User: The target is a multi-ubiquitin domain-containing protein from Deinococcus.

Target sequence: MTSNKEQHKPKPQPQHSVNIFINQKKHEVTAATMTPRQLLELAGEQPEQTKLSLKDQGQLHAYDNLDENVPLRNGMHFIATYIGSTPVS

Starting minibinder: QSIRRFLKKIIKVVKKTGLVKPQFLKSLEYLIEDAKKGKDEEARETFEGLFNAFYTKKEQAKILKEVAKQ

Structure prediction before any mutation:
Amino acid sequence: MTSNKEQHKPKPQPQHSVNIFINQKKHEVTAATMTPRQLLELAGEQPEQTKLSLKDQGQLHAYDNLDENVPLRNGMHFIATYIGSTPVS
Amino acid sequence: QSIRRFLKKIIKVVKKTGLVKPQFLKSLEYLIEDAKKGKDEEARETFEGLFNAFYTKKEQAKILKEVAKQ
């Protein structure tokens, strides 16, 4: 049983870098938050044609708002899924 | 050192228990390489995030129980 209840500041990182994964590729970033738009651009995807999801507990949770702030933590794994070039009409 | 040994045990146990996820194993390879650089706390935090991303709490408990048995 791992009880990692830390009451202290959650800032043990000396340089604020975090390692995240997008489609299994590691990205080291120095920002505390990023938007899904920024994460997709980091992965080399086009945000308007790509769905970003966070993998959590083996399930995918899609982001509806490309411009919301996503707090980043080490080990977060995102999946970028191409949704096609279907024009909105 | 001890985090690298732990990560290798995780890989062994995941294969033994049939809870294999190729994407998880690939991500652990990156993490084991980082742990060689002596950044144990960063590697531990990253592992916890990856573990939580790929496995339910029930699966995590099963894997950790097997790791504790060696």

Advisor: All structures and outcomes here are computed by a structural model, and none is verified by measurement.

User: What does the binder mutation Ser27Ala do?

Advisor: Predicted affinity decreases sharply. Ser27, in the binder's second helix, rests against target Phe21, whereas the alanine candidate cannot be placed reliably on the target. Only a hydroxyl is removed, so that group may matter, although the contacts don't show how.

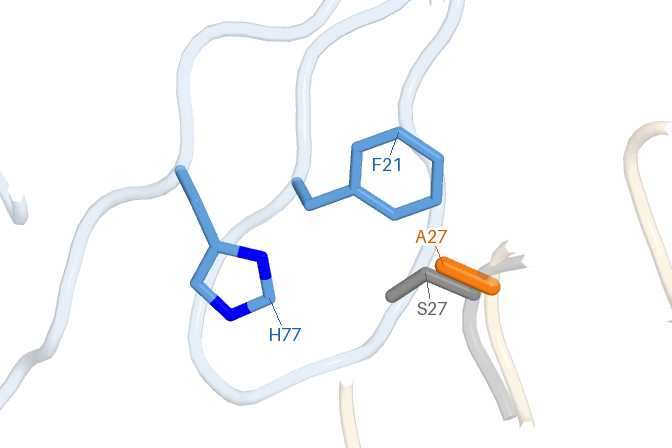
Ser27Ala overlaid on the parent's pose near target Phe21 and His77, with the old side chain gray, the new one orange and target residues blue. These views use one predicted model apiece and draw its polar contacts as dashes; some don't hold up in repeat predictions, and the text doesn't count them.

User: And Ser27Thr?

Advisor: The modelled interaction gets much weaker, again with no dependable binding geometry. Threonine keeps a hydroxyl but adds a methyl branch, so the space beside target Phe21 may be tight.

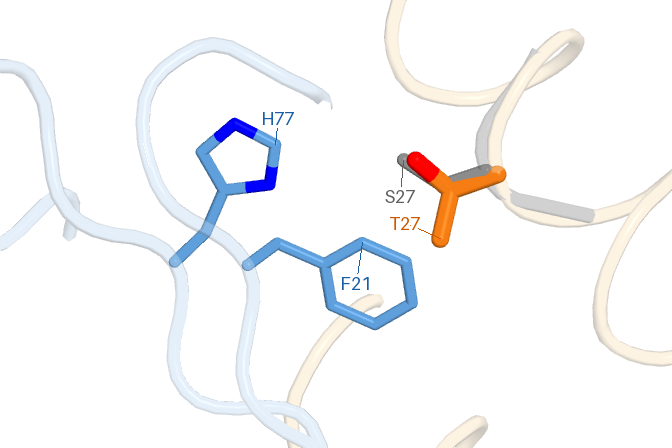
Ser27Thr overlaid on the parent's pose, with target Phe21 and His77.

User: What about Asp34Gln, farther along that helix?

Advisor: It causes a large decrease in predicted affinity. Asp34 forms a salt bridge with target Lys26, and with glutamine the model is unsure how the binder docks. A neutral amide cannot supply the negative charge, which probably helps anchor this helix.

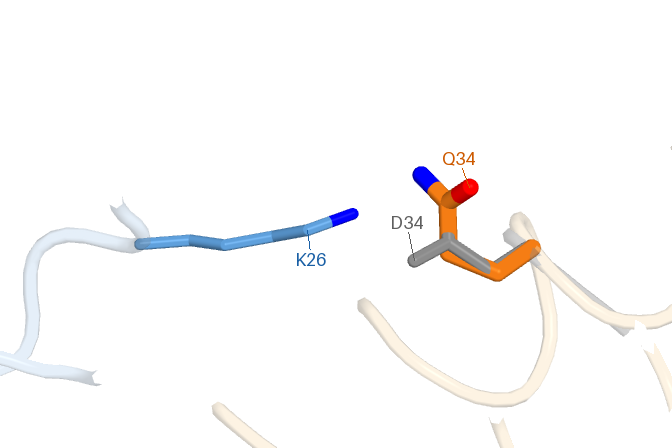
Asp34Gln overlaid on the parent's pose, with target Lys26.

User: How does Ala53His fare?

Advisor: The modelled interaction weakens greatly. Ala53, in the binder's third helix, makes backbone-to-backbone hydrogen bonds with target Gln57 and Gly58, while the histidine candidate has no trustworthy placement. Those bonds require the chains to approach closely, which a bulky ring may prevent.

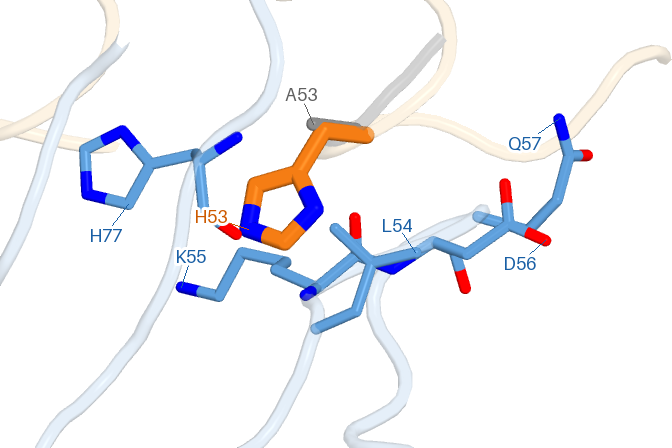
Ala53His overlaid on the parent's pose, with target Leu54, Lys55, Asp56, Gln57 and His77.

User: What happens with Lys57Arg in the binder's fourth helix?

Advisor: Predicted affinity is essentially unchanged. Both residues make a hydrogen bond involving backbone with target Gln57, and both are long and positively charged, so they appear interchangeable here. The parent sequence, the best so far, is still the starting one.

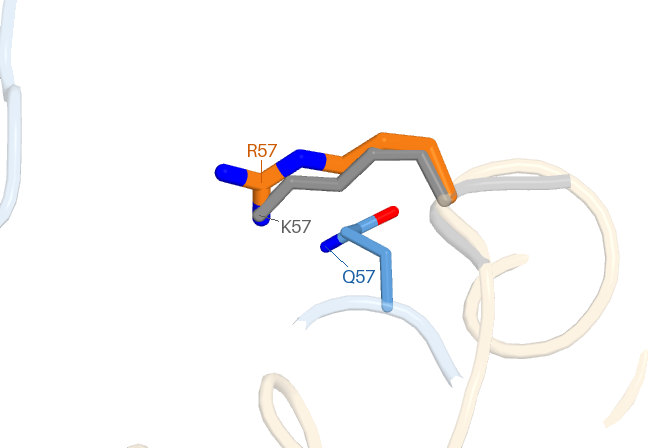
Lys57Arg with target Gln57.

User: And Thr17Val in the first helix?

Advisor: The modelled interaction stays about the same. Neither residue has a lasting contact with the target, and valine is close to threonine in shape. The parent keeps Thr17.

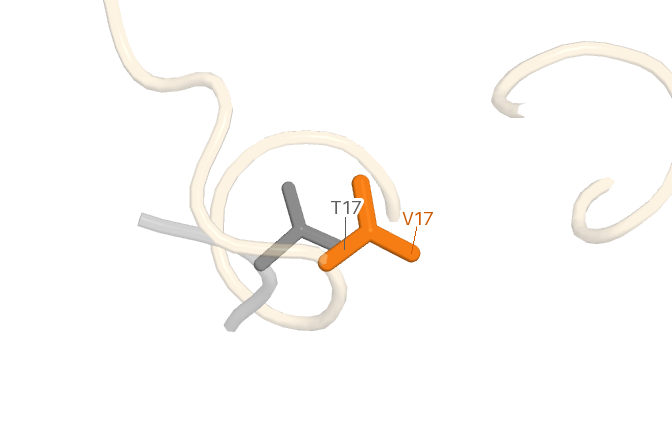
Thr17Val, with no target residue close enough to draw.

User: What does Gln23Leu do?

Advisor: Predicted affinity increases. Like the glutamine it replaces, Leu23 in the second helix lies against target Gln24. Binder Tyr30 also gains contacts with target Phe21 and Lys26. Leucine is nonpolar and favors helices, so it may seat this whole helix more snugly. This candidate becomes the parent sequence.

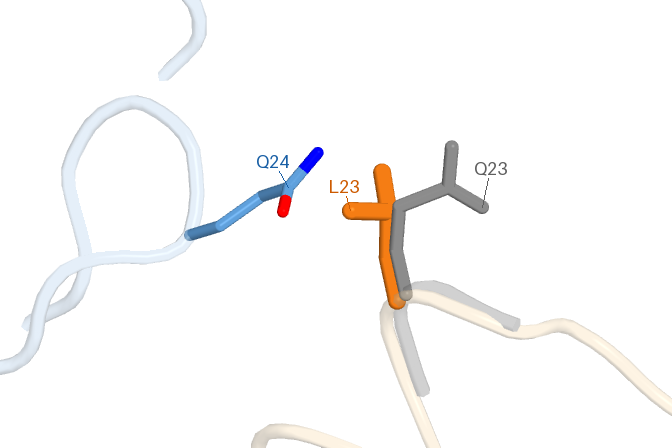
Gln23Leu with target Gln24.

User: What does Ser27Ala do in this parent?

Advisor: The modelled interaction again gets far weaker. Serine's contact with target Phe21 gives way to an uncertain docking arrangement, so Leu23 does not compensate for losing it.

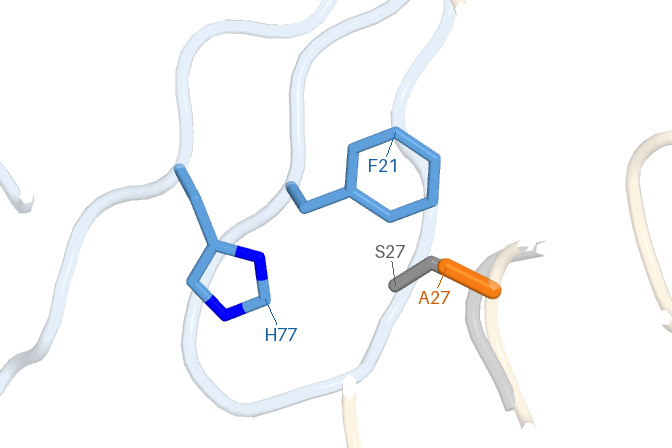
Ser27Ala overlaid on the Leu23 parent's pose, with target Phe21 and His77.

User: How about Lys21Asp in the binder?

Advisor: The modelled interaction gets stronger. Lys21, in the loop before the second helix, has no consistent target contact, while aspartate just grazes target Lys55. Replacing a positive charge with a negative one near that lysine plausibly helps, though so faint a contact leaves the explanation tentative. Asp21 joins Leu23 in the parent sequence.

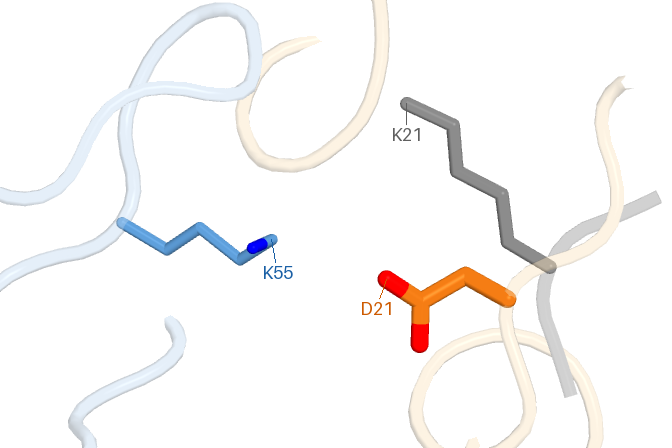
Lys21Asp with target Lys55.

User: What is the effect of Phe54Leu in the third helix?

Advisor: Predicted affinity decreases steeply. Leucine still touches target Lys55 and His77, as phenylalanine does, and binder Lys57 even gains a contact with target Gln57. The contacts alone therefore don't explain the loss. A broad, flat ring may fit against the lysine chain and histidine ring better than a branched side chain.

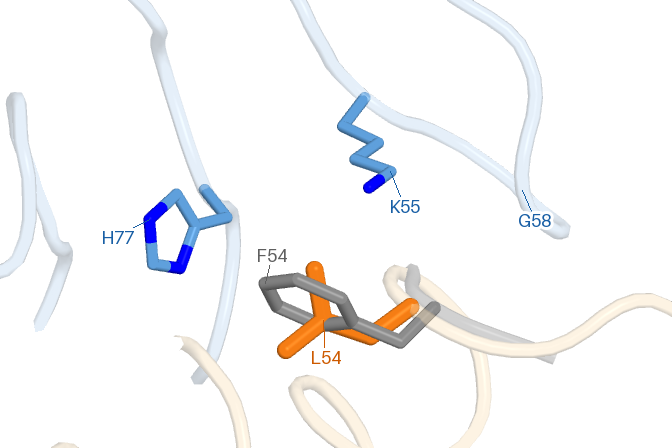
Phe54Leu with target Lys55, Gly58 and His77.

User: And Ser27Met?

Advisor: The modelled interaction becomes much weaker. Methionine retains the contact with target Phe21 and also reaches target Gln24 and His77, but touching more residues need not mean fitting better. Together with alanine and threonine, it suggests that this site needs both serine's small size and its hydroxyl.

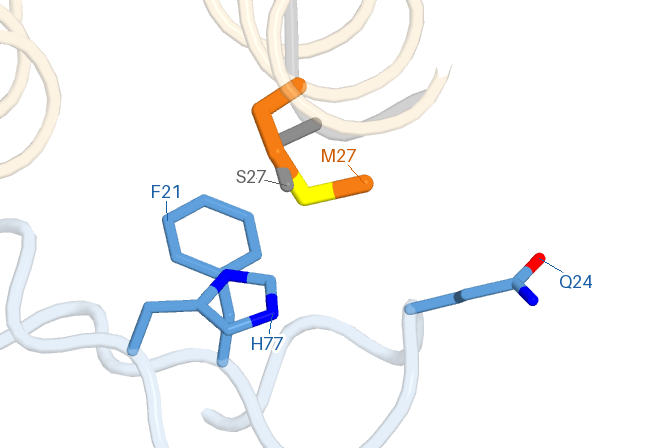
Ser27Met with target Phe21, Gln24 and His77.

User: What about Glu45Gln in the third helix?

Advisor: There is no appreciable change in predicted affinity. Glutamine preserves both the hydrogen bond and the close contact that glutamate makes with target Asn74. That partner is neutral, so hydrogen bonding seems to matter more than charge. The parent keeps Glu45.

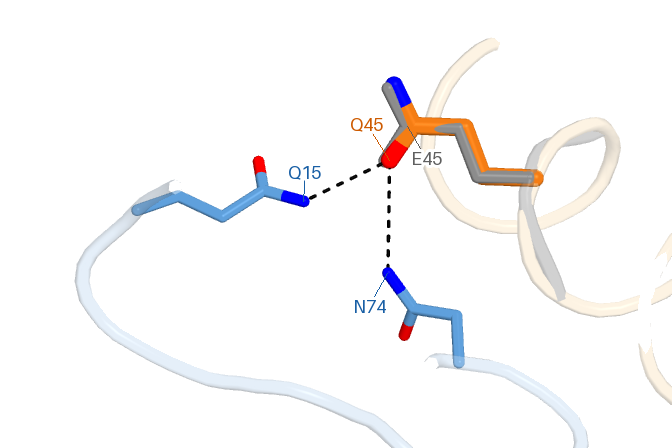
Glu45Gln with target Gln15 and Asn74.

User: How does Ala53Gln turn out?

Advisor: Predicted affinity decreases markedly. Alanine's backbone bonds to target Gln57 and Gly58 give way to a complex the model cannot position with confidence. Glutamine is more flexible than histidine yet has a similar outcome, which points to a lack of room.

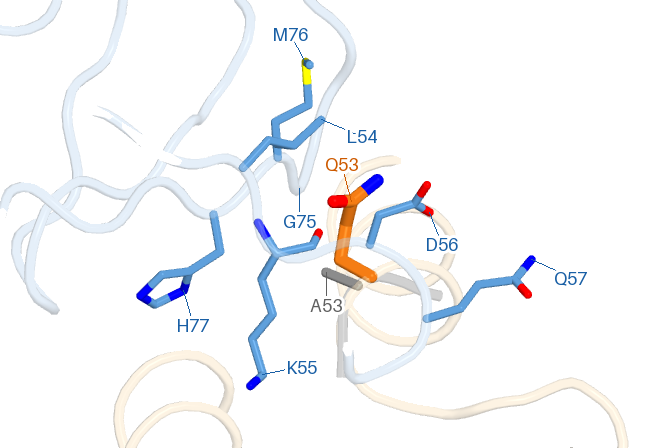
Ala53Gln overlaid on the parent's pose, with target Leu54, Lys55, Asp56, Gln57, Gly75, Met76 and His77.

User: What happens with Lys26Asn in the binder's second helix?

Advisor: The modelled interaction gets much stronger. The lysine only brushes target Gln24, whereas asparagine hydrogen-bonds to that residue's backbone. Its short amide probably has the right reach, with less flexibility to lose on binding. Removing a positive charge near the target's lysines may also help. The parent sequence now carries Asp21, Leu23 and Asn26.

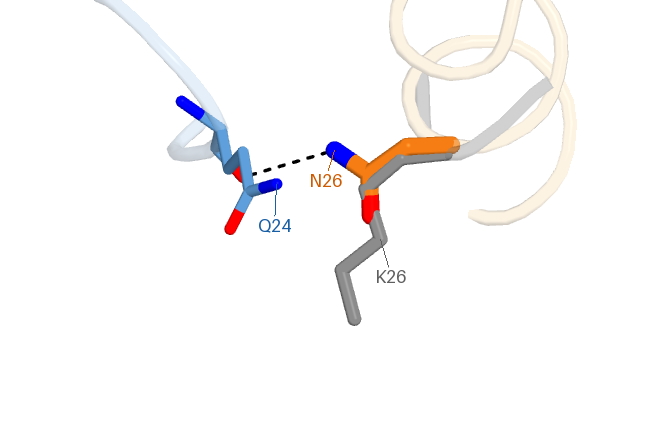
Lys26Asn with target Gln24.

User: And Leu23Ile?

Advisor: A large decrease in predicted affinity follows. Isoleucine still lies against target Gln24, but the hydrogen bond from binder Asn26 to the Gln24 backbone disappears. Isoleucine branches closer to the main chain than leucine or glutamine, which may shift the helix enough to break that bond.

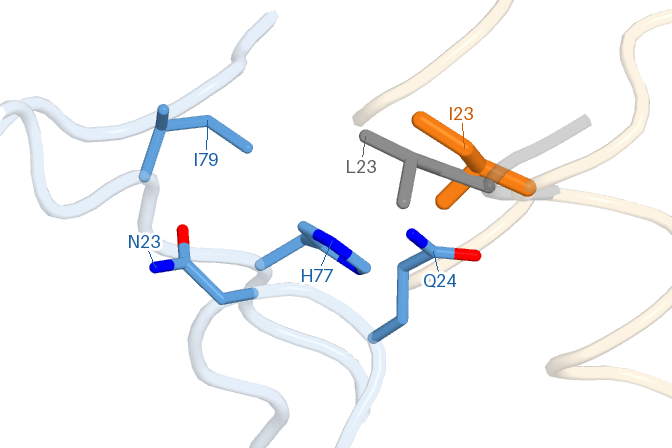
Leu23Ile with target Asn23, Gln24, His77 and Ile79.

User: What does Lys39Ala do?

Advisor: Predicted affinity holds about level. Lys39, in the loop between the binder's second and third helices, has only a marginal contact with target Glu28, and alanine has none that persists. Despite the opposite charges, the pairing apparently contributes little. The parent keeps Lys39.

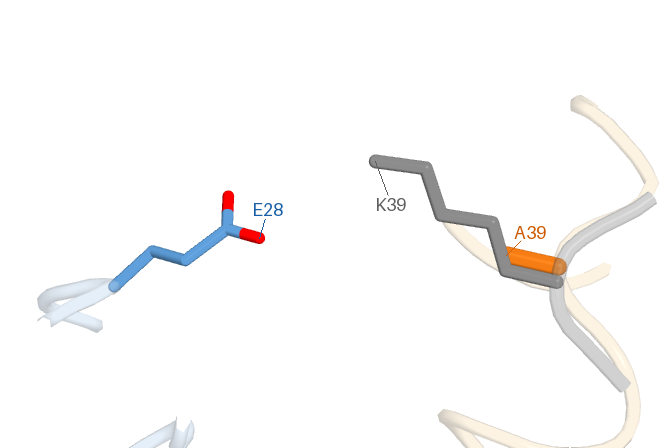
Lys39Ala with target Glu28.

User: Which design is best overall?

Advisor: It is the parent sequence with Lys21Asp, Gln23Leu and Lys26Asn. Its predicted affinity is far higher than that of the starting binder, and the model is confident in its interface.

Final sequence: QSIRRFLKKIIKVVKKTGLVDPLFLNSLEYLIEDAKKGKDEEARETFEGLFNAFYTKKEQAKILKEVAKQ

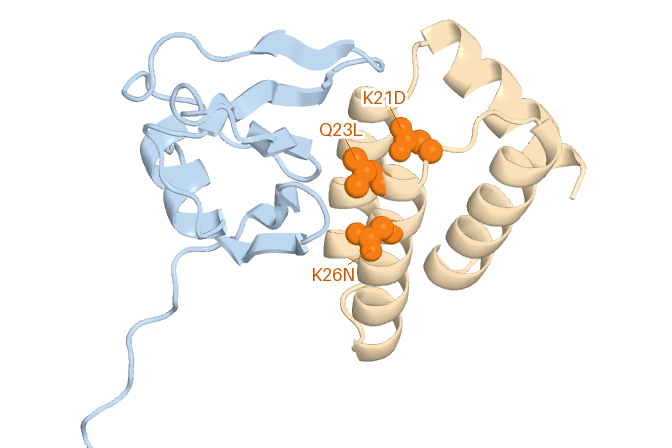
The final complex, with the target pale blue, the binder pale orange and side chains that differ from the start as orange spheres.

User: What does this target want from a binder?

Advisor: The predictions favor an interface carried by the binder's second and third helices. In the second, they favor leucine at 23 against target Gln24, asparagine at 26 bonded to the Gln24 backbone, serine at 27 beside target Phe21, and a negative aspartate at 34 paired with target Lys26. In the preceding loop, aspartate at 21 is preferred to lysine near target Lys55.

In the third helix, they favor a small alanine at 53, allowing backbone bonds to target Gln57 and Gly58, and an aromatic phenylalanine at 54 against target Lys55 and His77. At 45, either glutamate or glutamine can hydrogen-bond to target Asn74. Binder Tyr30, Thr46 and Leu50 also cover target Phe21, and binder Glu42 bonds to target Asn19, though no candidate tests these positions. Binder positions 17, 39 and 57 tolerate the substitutions tried.

The predictions argue against replacing Ser27, neutralizing Asp34, enlarging Ala53, removing the ring at 54 or putting isoleucine at 23. At this closely fitted surface, even a chemically similar side chain can greatly weaken the modelled interaction.